The starting design is a 121-residue nanobody that sits against the helices of a DUF1844 domain-containing protein from the PVC group.

Target: MDGEGKLKQSGSDLDKEHNGTDKFTQKKISKIPEASFSLFASSLVTQALISLGEVENPFLKTKEQNLDQAKFMIDTLQIIKDKTSGNLTDDETKLLETALYDLRMGYVEKTK

Starting binder: EVQLVESGGGVVQPGGSLRLSCAASGFLFRVQIMYWYRQAAGIERELIASIFDPSDTDYVKSVKGRFTISRDNSENTMYLQMNSLRAEDTGLYYCATAFPTLFVPVEIDHWGQGTLVTVSS

Predicted starting complex, target first:
């Protein structure tokens, strides 16, 4: 029972963090990037792409289309852009502008 | 279809340089987190560098200062400039992508086929 078997890890994952080892540090950093507005916005864009059927749904592992949800996500991104006006870097603004343009073009194409 | 195509690999002598490219298609490139991995014979693929935007890059210690990752969102292309190459840098180099999501851990979504880099004396 003890064996919760906890463990067996193969050498790289169990531990609690060999802060000094390159491999361990690499894994942690590469899998979960630091929080940022750009990452947050990109996550919402991803959800819009999933709703448009452009990106596979990560739970179903299939591409599905839900245009009402796509519109909801696009409208949500616009609200965020409006609410953050004046507070974004140029790169963050360009991310939102480019993404909204592309998402809207995709939405219109899917609704014809 | 999401596609990733690496290029630029080859044979170089120790101390030499190579520039790898990863051409991406089939998704909105700008929102992806992009990665370079490498795989030496008999070893698991290891992450060597990542980039989300120009100010959000990361490297493993063994390549930091020698390799530079960059991306050109207008060309849907990611690059890896490799300088001061060493024998231990030999391996297959893969580009990889992840779509960030709000509710599930970020996981590698797609892999390229790999481009071979050989550093030999």
């Amino acid at each position: 029972m003890d064996g919760e078997g906890k463990l067996k890890q193969s050498g790289s994952d169990l531990d609690k963090e060999h802060n000094g080892t390159d491999k361990f540090t690499q894994k942690k950093i590469s899998k979960i990037p630091e929080a940022s507005f750009s990452l947050f916005a990109s996550s919402l864009v991803t959800q819009a792409l999933i709703s448009l059927g452009e990106v596979e749904n990560p739970f179903l592992k299939t591409k599905e289309q839900n245009l009402d949800q796509a519109k909801f996500m696009i409208d949500t991104l616009q609200i965020i852009k409006d609410k953050t006006s004046g507070n974004l870097t140029d790169d963050e603004t360009k991310l939102l502008e480019t993404a909204l343009y592309d998402l809207r073009m995709g939405y219109v194409e899917k609704t014809k | 279809e999401v596609q990733l195509v690496e290029s630029g690999g080859g044979v170089v002598q120790p101390g030499g340089s190579l520039r790898l490219s990863c051409a991406a298609s089939g998704f909105l490139f700008r929102v992806q987190i992009m990665y370079w991995y490498r795989q030496a014979a008999g070893i698991e693929r290891e992450l060597i560098a990542s980039i989300f935007d120009p100010s959000d890059t990361d490297y493993v210690k063994s390549v930091k200062g020698r390799f530079t990752i960059s991306r050109d969102n207008s060309e849907n292309t990611m690059y890896l400039q490799m300088n001061s190459l060493r024998a231990e840098d030999t391996g297959l180099y893969y580009c990889a992508t992840a779509f960030p999501t709000l509710f599930v851990p970020v996981e590698i979504d797609h892999w390229g086929q790999g481009t071979l880099v050989t550093v030999s004396s």

Numbering is sequential along each chain, and residues are the binder's unless marked as the target's. In CDR1, Leu28 rests on target Leu49 and Ala99. Phe52 in CDR2 and Pro100 in CDR3 both cover target Leu39 and Ser42. All structures and outcomes here are computed predictions, and real binding may differ.

## Design 1: Position 100

Pro100 to Thr is predicted to impair binding. Besides packing against the helix, the proline hydrogen-bonds through its backbone to target Thr46. The threonine variant cannot be placed reliably, perhaps because the rigid ring helps shape CDR3.

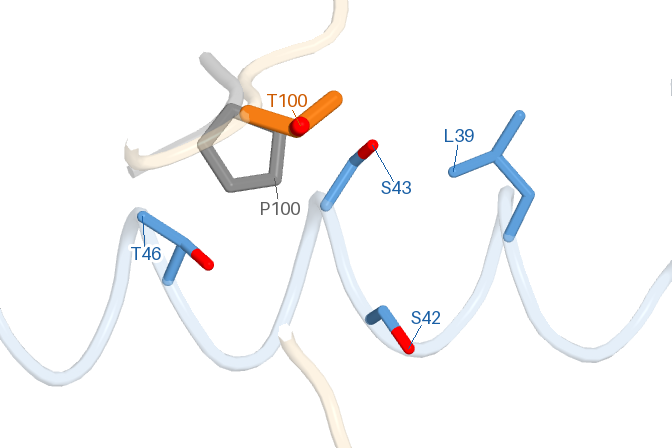
Pro100 to Thr near target Leu39, Ser42 and Thr46, with the old side chain gray, the new one orange and target residues blue. These views use one predicted model apiece and draw its polar contacts as dashes; some don't hold up in repeat predictions, and the text doesn't count them.

## Design 2: Across the loops

The variant with Val31 to Arg, Asp53 to Leu, Thr101 to Gln and Val106 to Tyr is predicted to bind worse. Val31 sits against target Ser42 and Val45, where a long, charged arginine may fit poorly. No dependable pose emerges, so the cause stays uncertain.

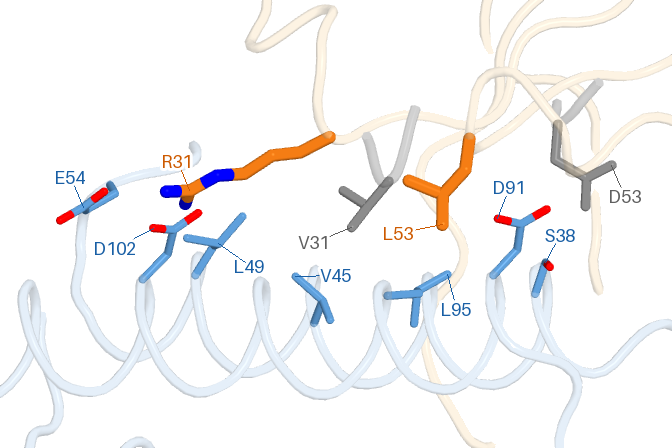
Val31 to Arg and Asp53 to Leu, with target Ser38, Val45 and Leu95.

## Design 3: Position 35

The prediction for Tyr35 to Asn suggests better binding. Tyrosine leans on target Ser30, whereas the smaller amide hydrogen-bonds to it, plausibly a better match for this polar loop residue. The binder shifts, and Asp56 gains a hydrogen bond to the backbone of target Glu34. This becomes the incumbent, the best design so far and the base for further mutations.

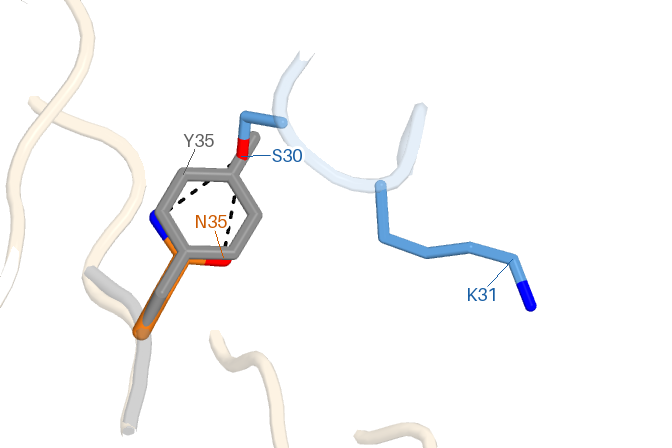
Tyr35 to Asn by target Ser30 and Lys31, with the old binder laid onto the new pose.

## Design 4: Position 27

Phe27 to Trp is expected to improve binding. The larger ring keeps target Leu49 and also reaches target Glu54 and Asp102, so broader coverage may explain the gain. As the pose adjusts, Tyr37 engages target Lys28 and Ile29. The mutation is kept.

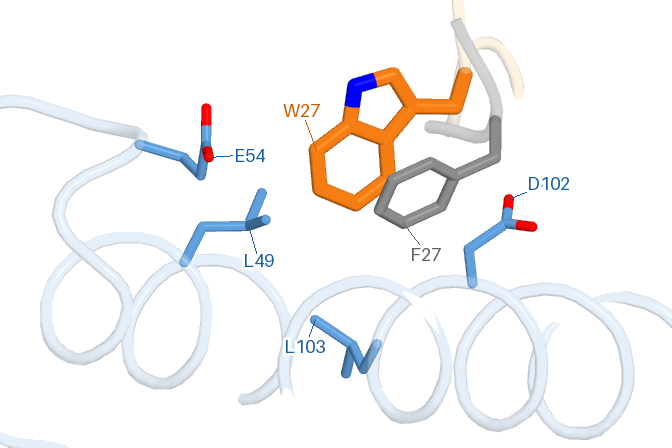
Phe27 to Trp among target Leu49, Glu54, Asp102 and Leu103.

## Design 5: CDR2 and CDR3

Once Asp56 to Asn, Thr101 to Ile, Phe103 to Gly and Val106 to Pro are introduced, the nanobody is predicted to bind more tightly. Thr101 only grazes target Thr46, while isoleucine finds a nonpolar partner in target Pro58. Pro106 retains the backbone hydrogen bond with target Ser30 and adds packing on target Lys31 and Ile32. Asn56 preserves the bond to target Glu34, and Gly103 removes a ring with no stable contact. No single mutation can take the credit, and all four carry forward.

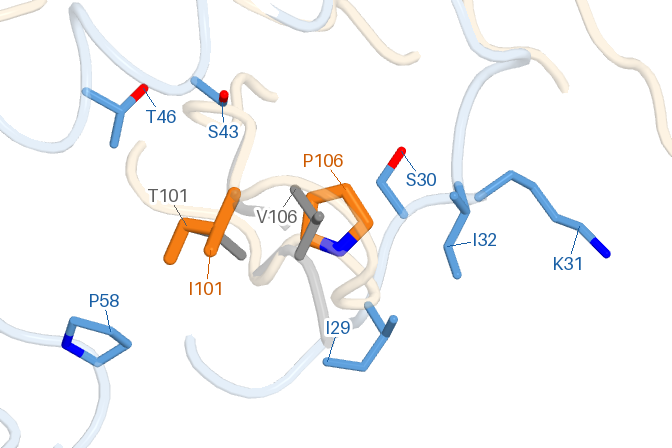
Val106 to Pro and Thr101 to Ile, with target Ser30, Lys31, Ile32 and Pro58.

## Design 6: Facing the target loop

Carrying Asn35 to Gly, Asn56 to Ser, Asp58 to Glu and Val104 to Tyr, the binder has weaker predicted binding than the incumbent. Glu58 forms a salt bridge with target Lys31, but the asparagines' hydrogen bonds to target Ser30 and Glu34 disappear, which may outweigh it.

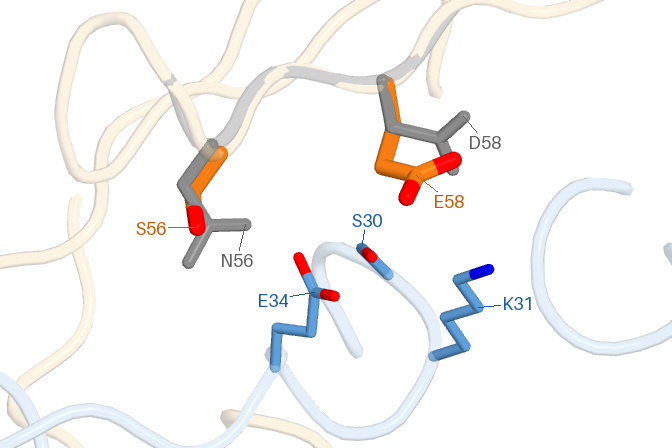
Asp58 to Glu and Asn56 to Ser by target Lys31 and Glu34, with the old binder laid onto the new pose.

## Design 7: CDR1 and CDR3

Together, Trp27 to Met, Phe99 to Val, Pro106 to Leu and Asp109 to Tyr are expected to impair binding severely. Met27 holds none of tryptophan's contacts, Val99 falls short of target Leu49 and Val55, and Leu106 keeps only the backbone bond. Losing so much packing is a likely cause.

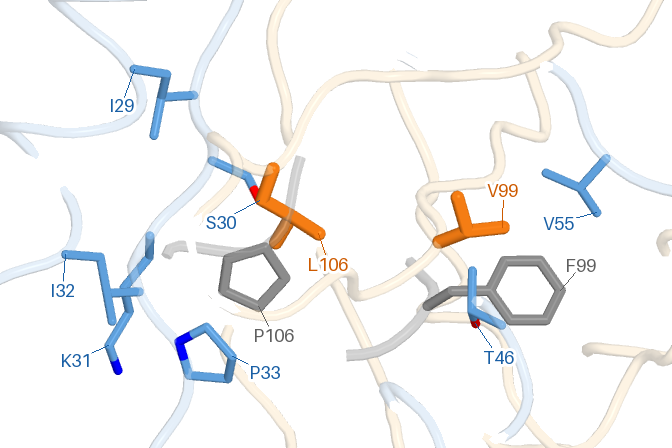
Pro106 to Leu and Phe99 to Val, with target Ser30, Ile32, Thr46 and Val55.

## Design 8: Position 33

The Ile33 to Phe variant is predicted to bind about as well as the incumbent. The ring stays on target Pro33 and reaches target Leu39, but Asn35 and Tyr37 lose their hydrogen bonds. Gains and losses may cancel, and Ile33 stays.

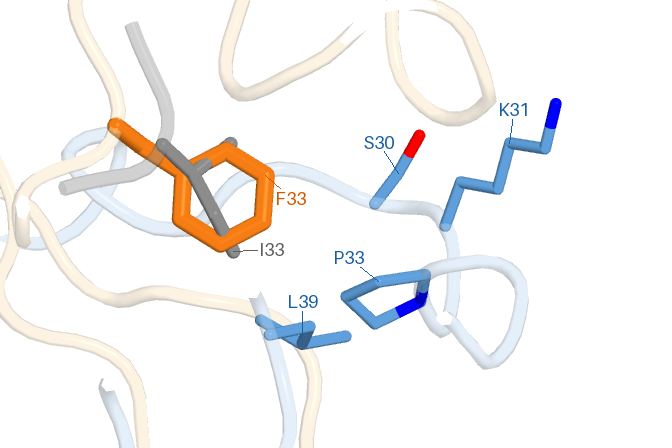
Ile33 to Phe beside target Pro33 and Leu39.

## Design 9: Positions 28, 35, 108 and 109

Modelling Leu28 to Asn, Asn35 to His, Ile108 to Ser and Asp109 to Tyr suggests much poorer binding. Asn28 covers less of the helices, and His35 loses the bond to target Ser30. Ser108 gives up both packing and a backbone hydrogen bond with target Lys28. A loosened hold on that target loop may contribute.

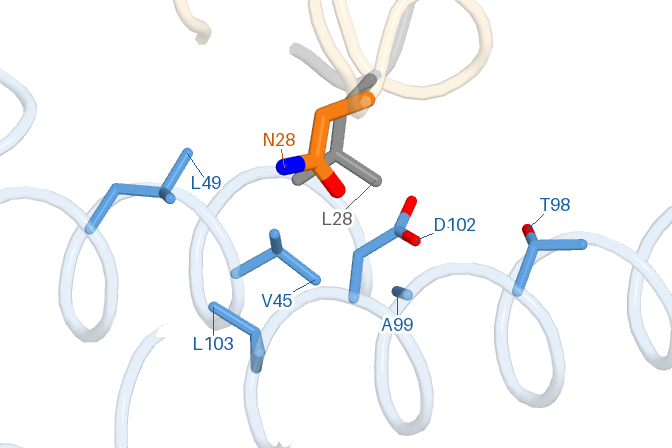
Leu28 to Asn near target Leu49, Ala99 and Asp102.

## Design 10: Two reversions, two leucines

The computed effect of Trp27 to Phe, Asn35 to Tyr, Phe99 to Leu and Ile101 to Leu is to reduce binding. Both leucines keep their predecessors' partners, while Phe27 and Tyr35 make no lasting contact. Undoing two earlier gains is the likeliest explanation.

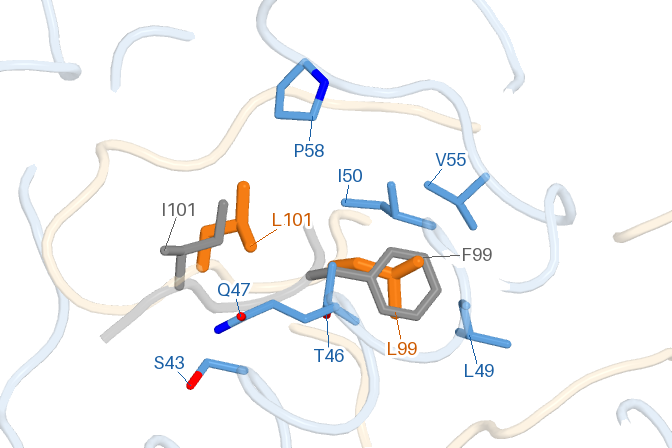
Phe99 to Leu and Ile101 to Leu, with target Thr46, Leu49, Val55 and Pro58.

## Design 11: Charges in CDR3

With Val104 to Gly, Pro105 to Glu, Pro106 to Glu and Asp109 to Lys, the nanobody becomes a weaker binder in the model. Both prolines lie against target Ile32. Glu105 moves to target Lys28, and Glu106 loses its contacts, including the backbone bond. A flexible, charged segment seems to suit this surface less well.

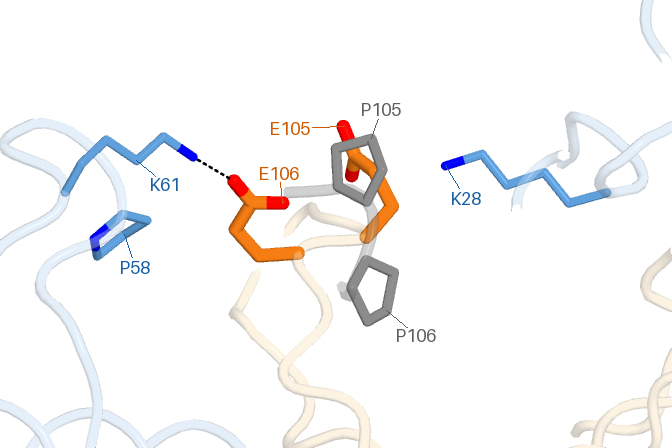
Pro105 to Glu and Pro106 to Glu with target Lys28, Pro58 and Lys61, the old binder laid onto the new pose.

## Design 12: Positions 28, 52, 99 and 106

Carrying Leu28 to Lys, Phe52 to Thr, Phe99 to Trp and Pro106 to Asn, the binder is predicted to lose affinity. Lys28 makes a salt bridge with target Glu54, and Trp99 keeps phenylalanine's partners. However, Thr52 retains only target Leu39 and Asn106 merely brushes the target loop, losses the new charge pair apparently cannot offset.

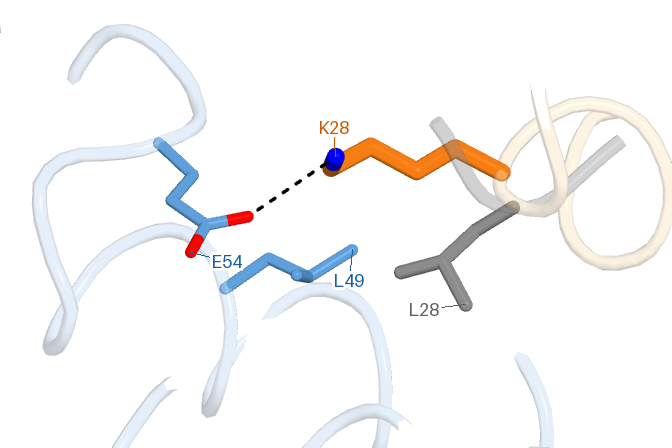
Leu28 to Lys by target Leu49 and Glu54, with the old binder laid onto the new pose.

## Design 13: Positions 52, 56, 101 and 103

Phe52 to Asp, Asn56 to Val, Ile101 to Arg and Gly103 to Met are predicted to weaken binding greatly. Arg101 still reaches target Pro58, but Asp52 and Val56 both disengage. Aspartate lacks the ring's broad nonpolar face and valine lacks a hydrogen-bonding side chain, making CDR2 the likely source of trouble.

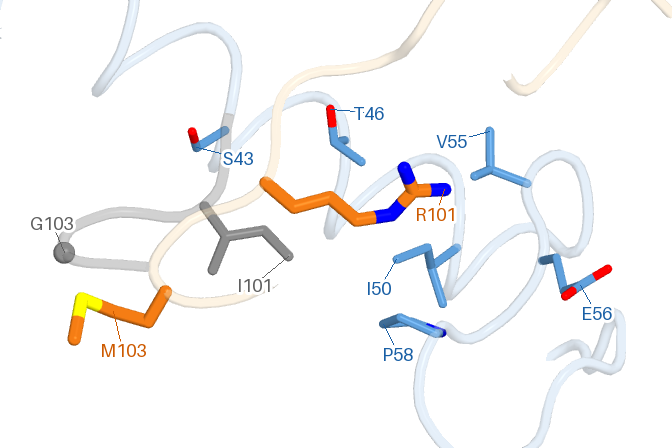
Ile101 to Arg and Gly103 to Met, with target Thr46 and Pro58.

## Design 14: Position 28

The variant with only Leu28 to Asn is expected to bind about equally well, and the incumbent stays. Asparagine keeps target Leu49 while releasing target Ala99 and Asp102. The large drop in design 9 therefore seems to depend on its other mutations, alone or combined with this one.

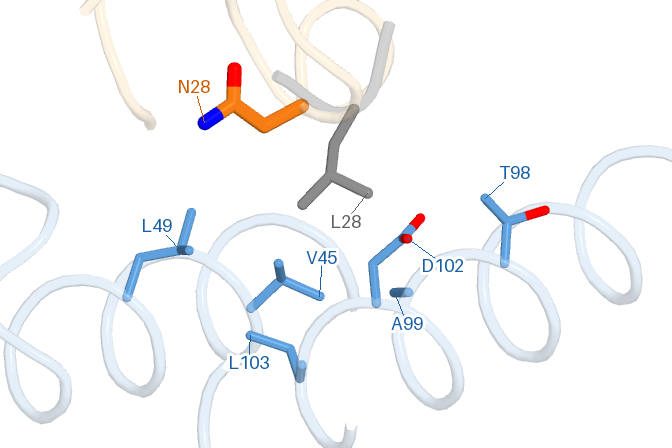
Leu28 to Asn among target Val45, Leu49, Ala99 and Asp102.

## Design 15: Positions 32, 57, 99 and 107

The calculation for Gln32 to Arg, Thr57 to Ile, Phe99 to Leu and Glu107 to Thr suggests better binding. Positions 32 and 57 make no stable contact before or after, Leu99 keeps the same partners, and Thr107 forfeits a salt bridge with target Lys61. These contacts do not explain the gain, though the shifted pose lets Asp53 hydrogen-bond to target Ser36 and Pro106 reach target Ile29 and Pro33. All four mutations are kept.

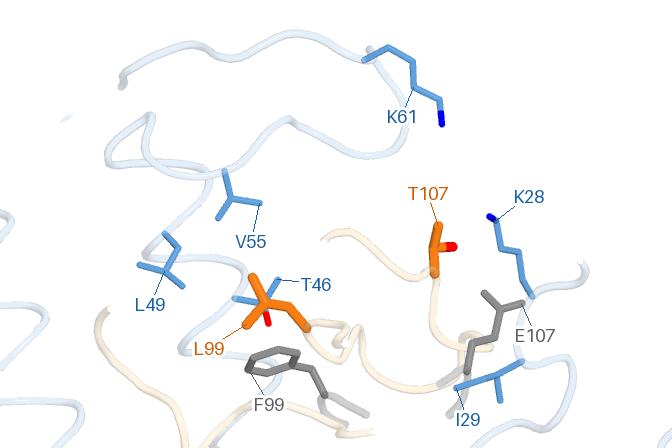
Phe99 to Leu and Glu107 to Thr, with target Lys28, Thr46, Leu49, Val55 and Lys61.

## Design 16: Positions 30, 58, 100 and 101

The expected effect of Arg30 to Tyr, Asp58 to Gly, Pro100 to Ala and Ile101 to Val is to reduce binding. Tyr30 removes a positive charge beside target Lys94 and hydrogen-bonds to target Thr98, Ala99 and Asp102. But Gly58 loses a salt bridge with target Lys31, Ala100 leaves target Leu39, and Val101 leaves target Pro58. These losses may mask any benefit from tyrosine.

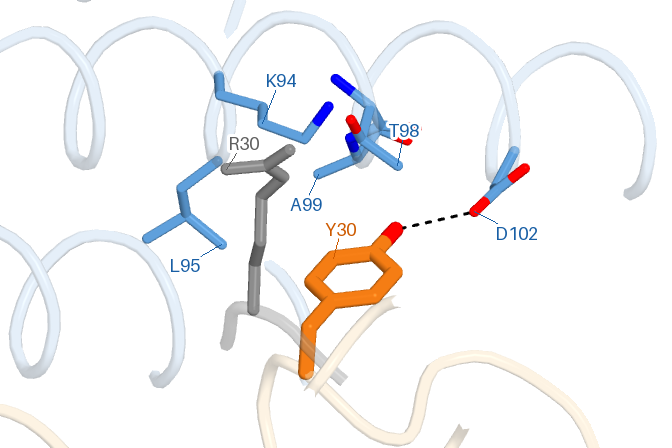
Arg30 to Tyr alongside target Lys94, Leu95, Thr98, Ala99 and Asp102.

## What the target wants

Design 15 is the best overall, with far better predicted binding than the start and a confidently modelled interface. It combines the mutations from designs 3, 4, 5 and 15.

Final binder: EVQLVESGGGVVQPGGSLRLSCAASGWLFRVRIMNWYRQAAGIERELIASIFDPSNIDYVKSVKGRFTISRDNSENTMYLQMNSLRAEDTGLYYCATALPILGVPPTIDHWGQGTLVTVSS

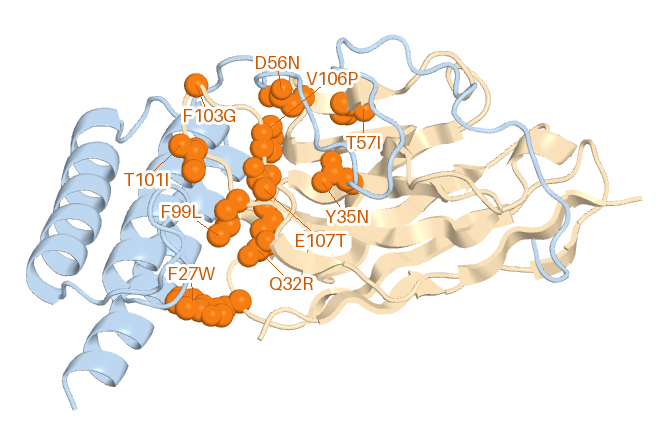
The final complex, with the target pale blue, the binder pale orange and side chains that differ from the start as orange spheres.

Along the helices and nearby surface, the predictions favor nonpolar side chains: Trp27 and Leu99 around target Leu49, Phe52 and Pro100 over target Leu39 and Ser42, and Ile101 on target Pro58. Position 28 is more forgiving and tolerates asparagine.

Along the target loop from Lys28 to Glu34, they favor prolines at 105 and 106, isoleucine at 108, a hydrogen-bonding side chain at 56 and an acid at 58. Asparagine is preferred to tyrosine at 35, although its hydrogen bond does not persist in the final model. Only Asn35 and Trp27 show gains in isolation, so most other preferences are inferred from grouped mutations.

The predictions argue against replacing the CDR3 prolines, putting small polar or charged residues at 52, and accepting a new salt bridge at the cost of established packing and hydrogen bonds.